# Reshaping a minibinder's interface with ZnuA

The starting design is a helical minibinder of 87 residues, modelled against the bacterial zinc uptake protein ZnuA.

Starting binder: SRELEELKEILKKMLEEIVKKLKKEGGDVDKLELIAEFVNVNDEEDVRYVADVIEEYMPDDDEELKEMADELMEKLKKYLEMMKQNQ

Target: MAEQSDKIKAQLAPFKEKGFFVFHDAYGYFNDAYGLKQMGYFTINPLVAPGAKTLAHIKEEIAEHRVNCLFAEPQFTPKVIESLAKGTAVNVGRLDPIGDGVELGANSYANFLQATADSYAQCLSK

Here is the predicted structure of the unmutated complex.
């Protein structure tokens, strides 16, 4: 509904200029809707390791202080994210693109959107 | 799959040795350590990136290092071709 969308927009407005990378590219619908600055992703498919050029690009953006957060998977932090964040001011967050056992329904979708917004805010507010 | 893992281990060791020498020649430590630690090539762009980093810092008067780099690049291309054949 428009009221929830306006609340999420207000919640995330302070973070629109904060850059971040997600582990795989599953969040475009959300980031486009709420104006978040996704700079890229580690891999198209989480079963495929990131390539050398991708990692070099992310490391360079971190070194230029353009990256506020790297978002890992919900259950564990990939080793490459830990290595990139080590010794830097970058924060590591977590995103759950759907989660297991998502119930269908109008309230379930609204709750999912709010949880996603909260996960972004939790890392980006640091 | 066994041949790919063996080639990957050879590539890792070769790259670590090349990177060690390039750092002594004044190469960018951060770029060189990144490719040595997480050497993975998924496509031709990854291979080209590794080649470009090595070439950027290659001294003109070290023929041994040039030969090591040429051998590495050949093996990286072979590795990528083997991955494309799904072997």
């Amino acid at each position: 509904m428009a009221e929830q969308s306006d609340k999420i927009k207000a919640q995330l407005a302070p973070f629109k200029e904060k850059g971040f990378f997600v582990f795989h590219d599953a969040y475009g619908y959300f980031n486009d809707a709420y104006g978040l600055k996704q700079m890229g992703y580690f891999t198209i498919n989480p079963l495929v390791a990131p390539g050398a050029k991708t990692l070099a690009h992310i490391k360079e953006e971190i070194a230029e202080h353009r990256v506020n957060c790297l978002f890992a998977e919900p259950q564990f932090t990939p080793k490459v994210i830990e290595s990139l964040a080590k010794g830097t001011a970058v924060n590591v967050g977590r995103l759950d693109p759907i989660g297991d056992g998502v119930e269908l329904g109008a309230n379930s979708y609204a709750n999912f959107l709010q949880a996603t917004a909260d996960s972004y805010a939790q890392c980006l507010s640091k | 799959s066994r041949e790919l893992e063996e080639l990957k281990e050879i590539l890792k060791k070769m790259l670590e040795e090349i990177v060690k020498k390039l750092k002594k020649e004044g190469g960018d430590v951060d770029k060189l350590e990144l490719i040595a630690e997480f050497v993975n090539v998924n496509d031709e762009e990854d291979v080209r990136y590794v080649a470009d980093v090595i070439e950027e810092y290659m001294p003109d008067d070290d023929e041994e290092l040039k030969e090591m780099a040429d051998e590495l690049m050949e093996k990286l291309k072979k590795y990528l071709e083997m991955m494309k054949q799904n072997q």

Binder L34 and F38 cover a largely nonpolar patch around target L55. Binder N40, N42 and D46 hydrogen-bond to the backbone between target A49 and K53, where a loop enters a helix, and binder E45 pairs with target K53.

All structures and binding outcomes here are computed, not measured. Each round is compared with the parent sequence, the best design so far.

## Round 1: E71D

Problem: What does E71D do to affinity for the target?

Solution: It leaves predicted affinity about the same. Neither side chain at this fourth-helix position steadily touches ZnuA, and the parent sequence stands.

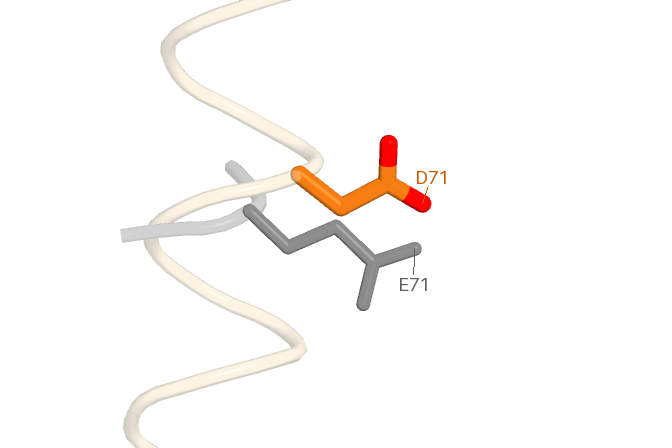
E71D, with the old side chain gray and the new one orange; target residues, blue in other close-ups, are too distant to appear. The close-ups each come from a single predicted structure, whose polar contacts are dashed; the description keeps to bonds found in a majority of the models.

## Round 2: F38M

Problem: Suppose someone swaps in F38M. Is that an upgrade?

Solution: No, a predicted downgrade. The ring in this binder loop rests against target L55, V80 and S83, whereas methionine yields no reliable placement. A flexible chain may support the patch less well.

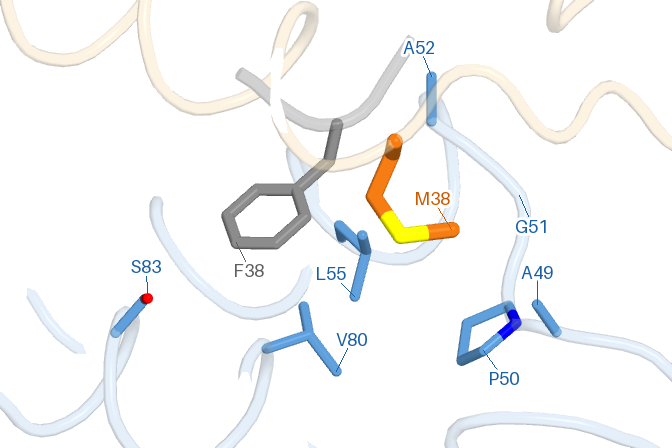
F38M beside target A49 to A52, L55, V80 and S83.

## Round 3: F38M and D46P

Problem: Would F38M with D46P be a gain or a loss?

Solution: A predicted loss, with uncertain docking. Besides removing the ring, the pair removes an aspartate that hydrogen-bonds to the backbone of target A52 and K53. Proline's own share is not isolated.

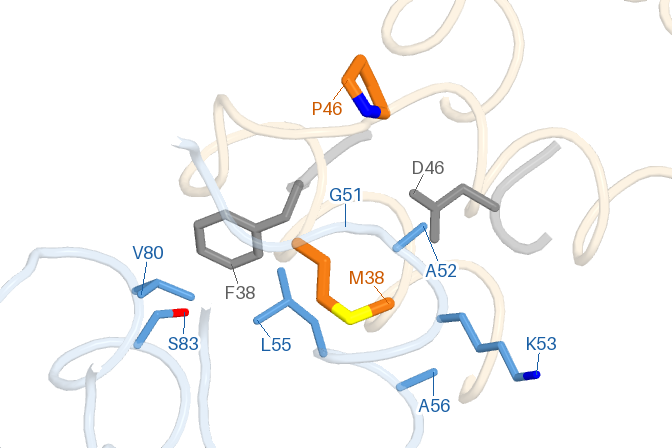
F38M and D46P laid onto the earlier pose, near target A52, K53, L55 and V80.

## Round 4: D30E

Problem: Would D30E disrupt binding?

Solution: No, it enhances predicted binding. On the binder's second helix, aspartate merely touches target K59, while glutamate forms a salt bridge, probably thanks to its extra reach. Binder I35 also takes over from Y49 against target A52. D30E joins the parent sequence.

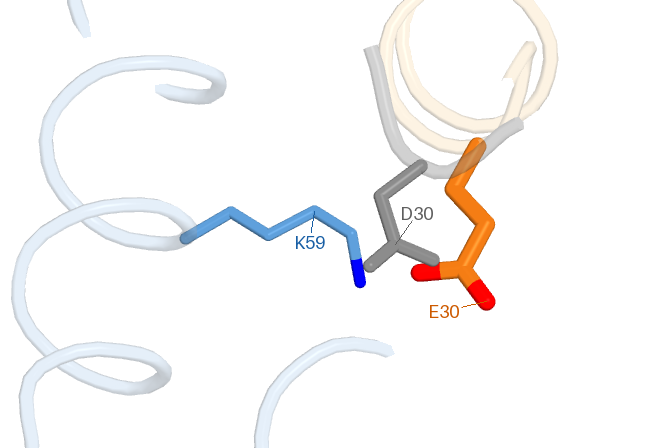
D30E with target K59.

## Round 5: N40M

Problem: Does N40M compromise binding relative to the parent sequence?

Solution: Yes, severely in the prediction, and no dependable pose emerges. Loop residue N40 hydrogen-bonds to the backbone of target A49 and P50, which methionine's side chain cannot replicate.

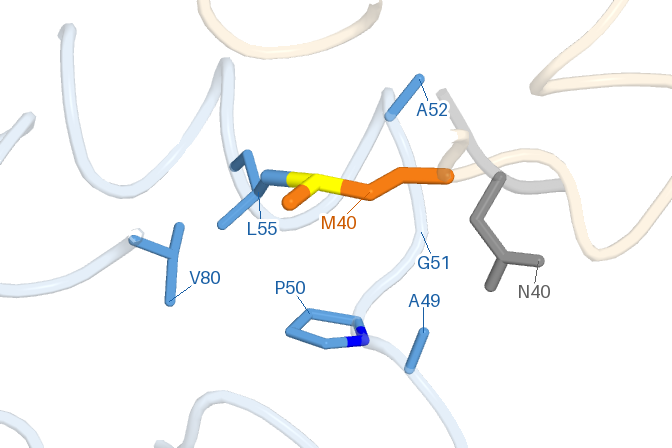
N40M near target A49 to A52, L55 and V80.

## Round 6: L34M

Problem: Would L34M make the binder better?

Solution: Probably not; its model looks worse. On the second helix, methionine still meets target L55 and K59 but trades L84 for A56. Branched leucine may fit better between the target's two leucines.

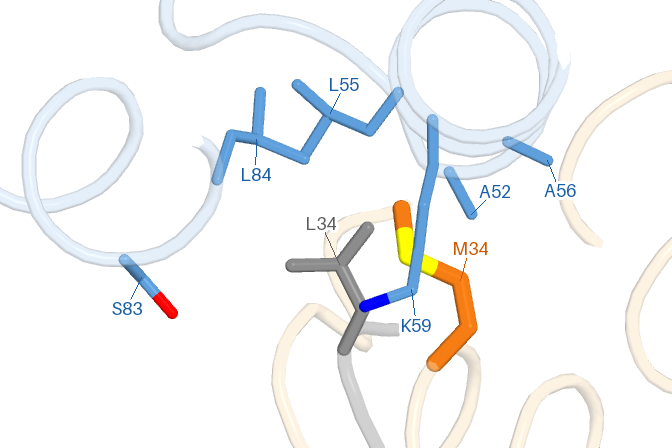
L34M among target L55, A56, K59 and L84.

## Round 7: Y49T

Problem: What does Y49T do to affinity?

Solution: It raises predicted affinity greatly. Tyrosine on the third helix lies against target K53 and A56; threonine meets A52 and K53. Binder K31 now reaches target A56 and forms a salt bridge with E60, suggesting that less bulk lets the neighbouring helix settle in. Y49T is carried forward.

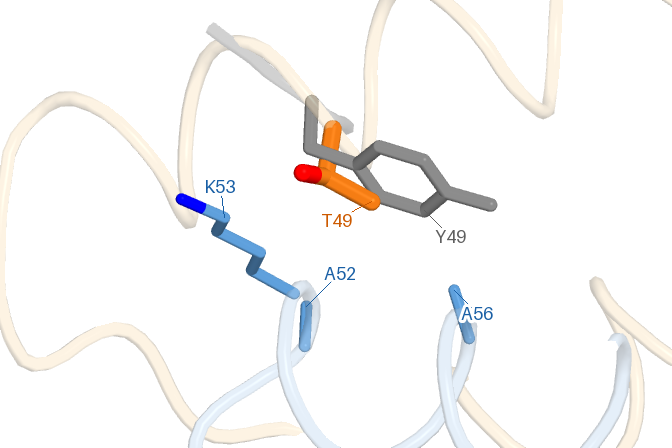
Y49T facing target A52, K53 and A56.

## Round 8: T49F

Problem: Suppose T49F goes in. Is that an upgrade?

Solution: No, a large predicted downgrade. Phenylalanine adds contact with target A56, but binder K31 loses target E60 and binder I35 loses target A52. A ring here seems to obstruct better contacts nearby.

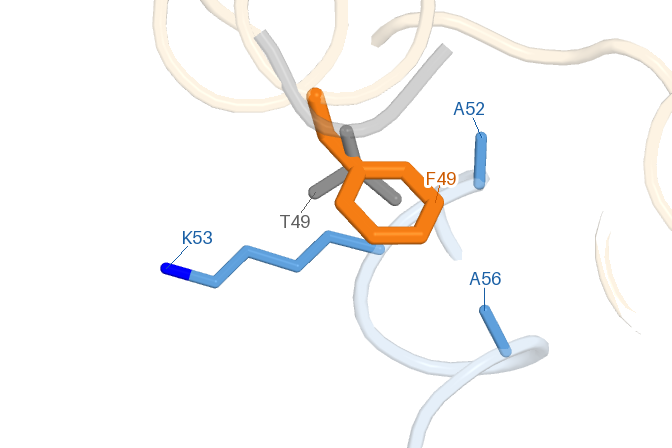
T49F facing target A52, K53 and A56.

## Round 9: D46H

Problem: Would D46H be a gain or a loss?

Solution: A heavy predicted loss, leaving the binder's position unresolved. From the third helix, D46 bonds to the backbone at target A52 and K53. A helix's first turn exposes NH groups, which likely suit a compact, negative acceptor better than histidine.

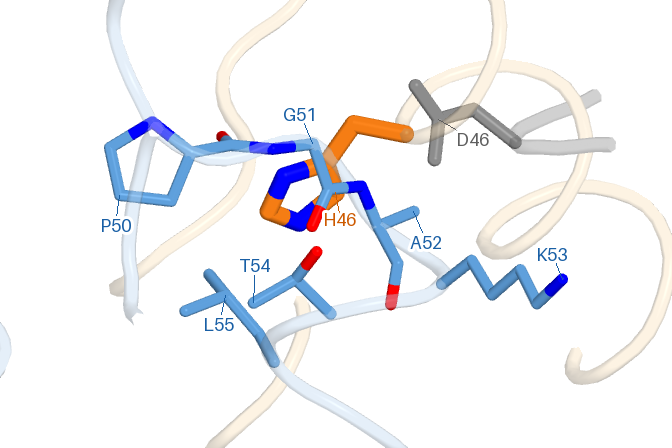
D46H laid onto the earlier pose, beside target P50 to L55.

## Round 10: E25M and T49F

Problem: Would E25M with T49F disrupt binding?

Solution: Yes, predicted binding suffers. Position 25, on the first helix, has no steady target contact either way. F49 again reaches target A56, while packing loosens between binder K31 and target E60, and between binder E45 and target K53. Round 8 makes T49F the likely cause.

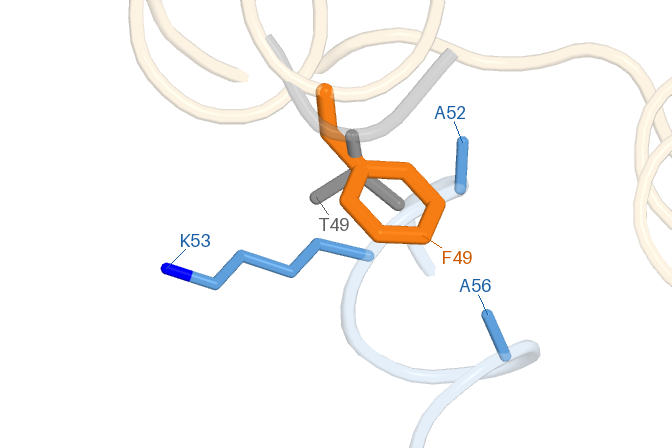
T49F with target A52, K53 and A56.

## Round 11: L34V and F38V

Problem: Do L34V and F38V compromise binding?

Solution: Yes, computed binding weakens. V34 keeps target L55 and L84, but V38 retains only target L55 and V80, losing K79 and S83. Shorter reach at 38 is a plausible cause, though neither replacement is tested alone.

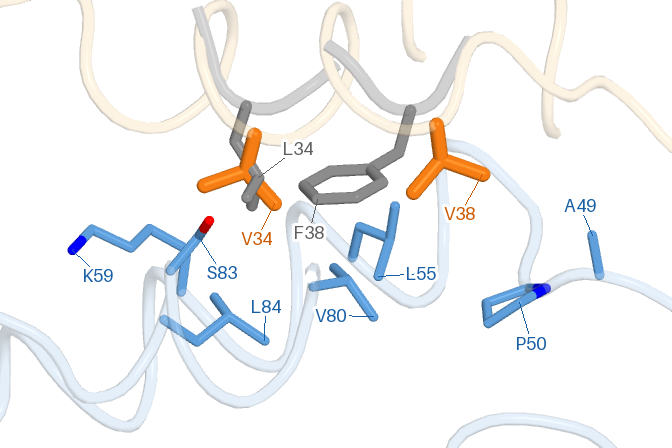
L34V and F38V near target L55, V80, S83 and L84.

## Round 12: F38H and V53L

Problem: Would F38H with V53L make the binder better?

Solution: Probably, yes; the prediction improves. Histidine gives up target L55 but keeps K79, V80 and S83, adding a hydrogen bond to S83. On the third helix, binder L53 grazes target A56, where valine has no steady contact, and binder T49 loses target A52. The credit cannot be divided, and both replacements enter the parent sequence.

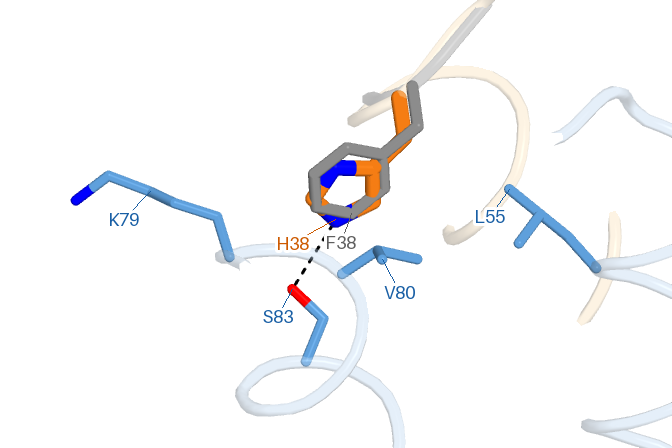
F38H with target L55, K79, V80 and S83.

## Round 13: K31F

Problem: What does K31F do to affinity?

Solution: It reduces predicted affinity. Phenylalanine gains target L55 but gives up the salt bridge to E60, and binder E30 loses its bridge to target K59. A new pairing of binder E37 with target K79 apparently fails to compensate.

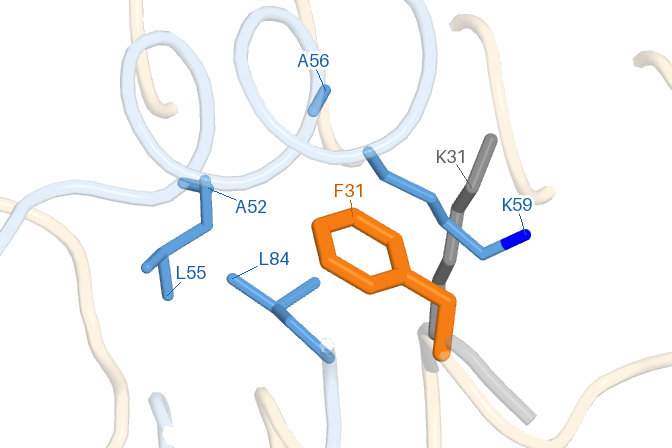
K31F near target L55, A56 and K59, with the old binder laid onto the new pose.

## Round 14: E45W

Problem: Suppose someone swaps in E45W. Is that an upgrade?

Solution: No, more of a wash in the model. Tryptophan on the third helix only brushes target K53, where glutamate forms a salt bridge, so that bridge may contribute little. E45 stays.

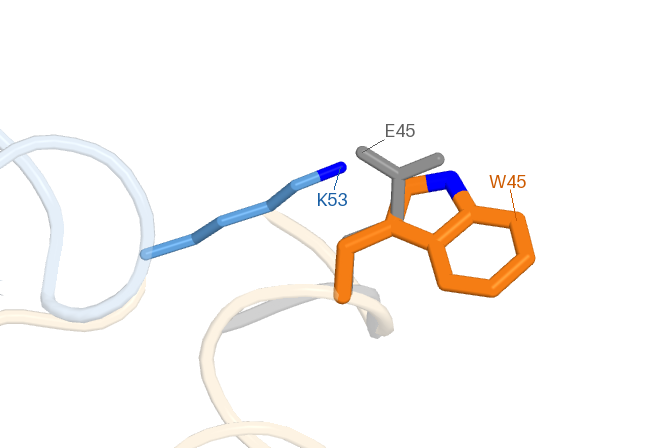
E45W beside target K53.

## Round 15: H38N

Problem: Would H38N be a gain or a loss?

Solution: A large predicted loss. Asparagine leaves target K79, V80 and S83 for L55 and a backbone bond with A52. The pose shifts, breaking binder E30's bridge to target K59 and K31's packing against target A56 and E60. Polarity without a ring seems insufficient here.

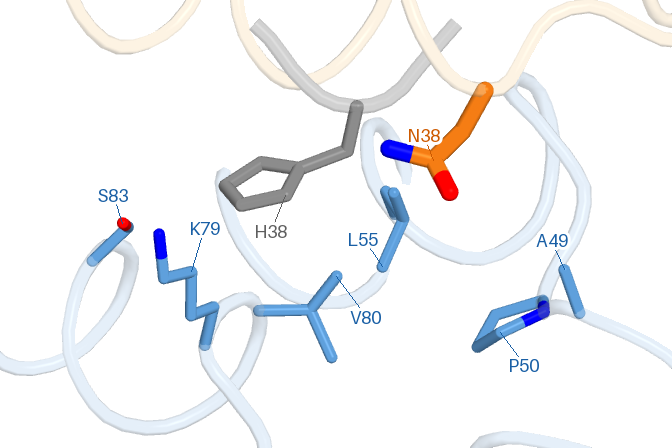
H38N among target L55, K79, V80 and S83.

## Round 16: K31T and N40Q

Problem: Would K31T with N40Q disrupt binding?

Solution: Yes, predicted binding drops sharply. Threonine keeps only target A56, losing K59 and the E60 salt bridge. The longer glutamine bonds to the backbone of target P50 instead of A49. Either replacement, or both, could be responsible.

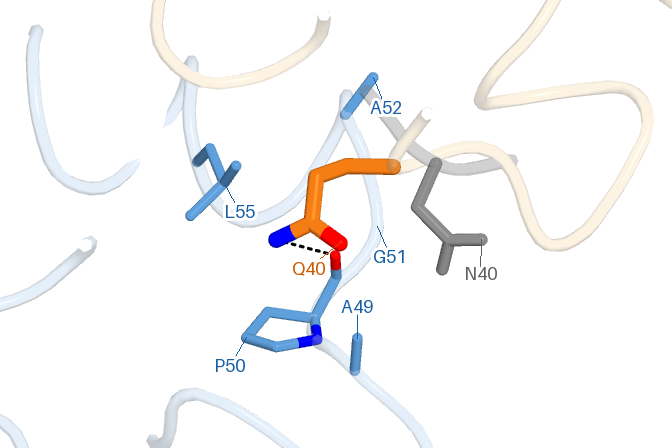
N40Q beside target A49 to A52 and L55.

## Round 17: N42S

Problem: Does N42S compromise binding relative to the parent sequence?

Solution: Yes, modelled binding is far weaker. Serine loses the hydrogen bond to target A49's backbone and just skims G51, while binder H38 loses target K79, V80 and its bond to S83. Asparagine's reach may hold the whole binder loop in place.

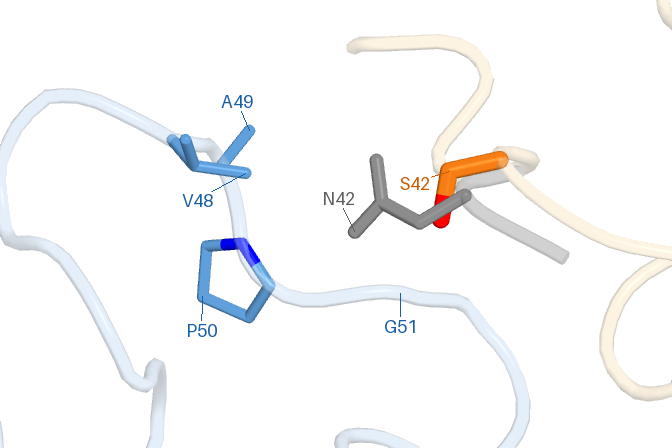
N42S beside target V48 to G51.

## Round 18: K31E and D46N

Problem: Would K31E with D46N make the binder better?

Solution: Probably not; the prediction is far worse, with no trustworthy docking. K31E makes the partner of target E60 negative, and D46N removes the charge facing the backbone of target A52 and K53. Both could hurt, but their effects are not separated.

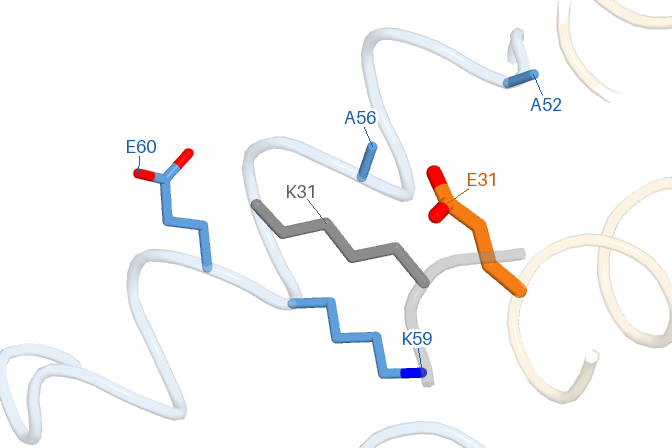
K31E near target A52, A56, K59 and E60.

## What ZnuA wants from a binder

The best design carries D30E, F38H, Y49T and V53L, and is predicted to bind far better than the start, with a confidently modelled interface.

Final binder: SRELEELKEILKKMLEEIVKKLKKEGGDVEKLELIAEHVNVNDEEDVRTVADLIEEYMPDDDEELKEMADELMEKLKKYLEMMKQNQ

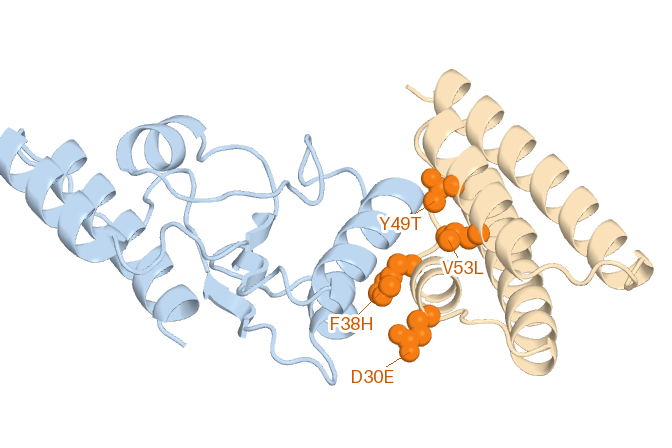
The final complex, with the target pale blue, the binder pale orange and the side chains that differ from the start as orange spheres.

The predictions favor precise hydrogen bonding to the target backbone from A49 to K53, supplied by asparagines at binder positions 40 and 42 and aspartate at 46. They also favor long, charged side chains on the second helix: binder E30 for target K59, and binder K31 for target E60.

Around target L55, V80 and L84, the models prefer leucine at binder position 34 and a ring at 38, with histidine doing best when accompanied by leucine at 53. Binder position 49 does best with a small residue, threonine, while 45 and 71 tolerate the replacements tried. The predictions argue against an aromatic residue at 49, losing the ring at 38 or the positive charge at 31, and altering the side chains that hold the target's backbone.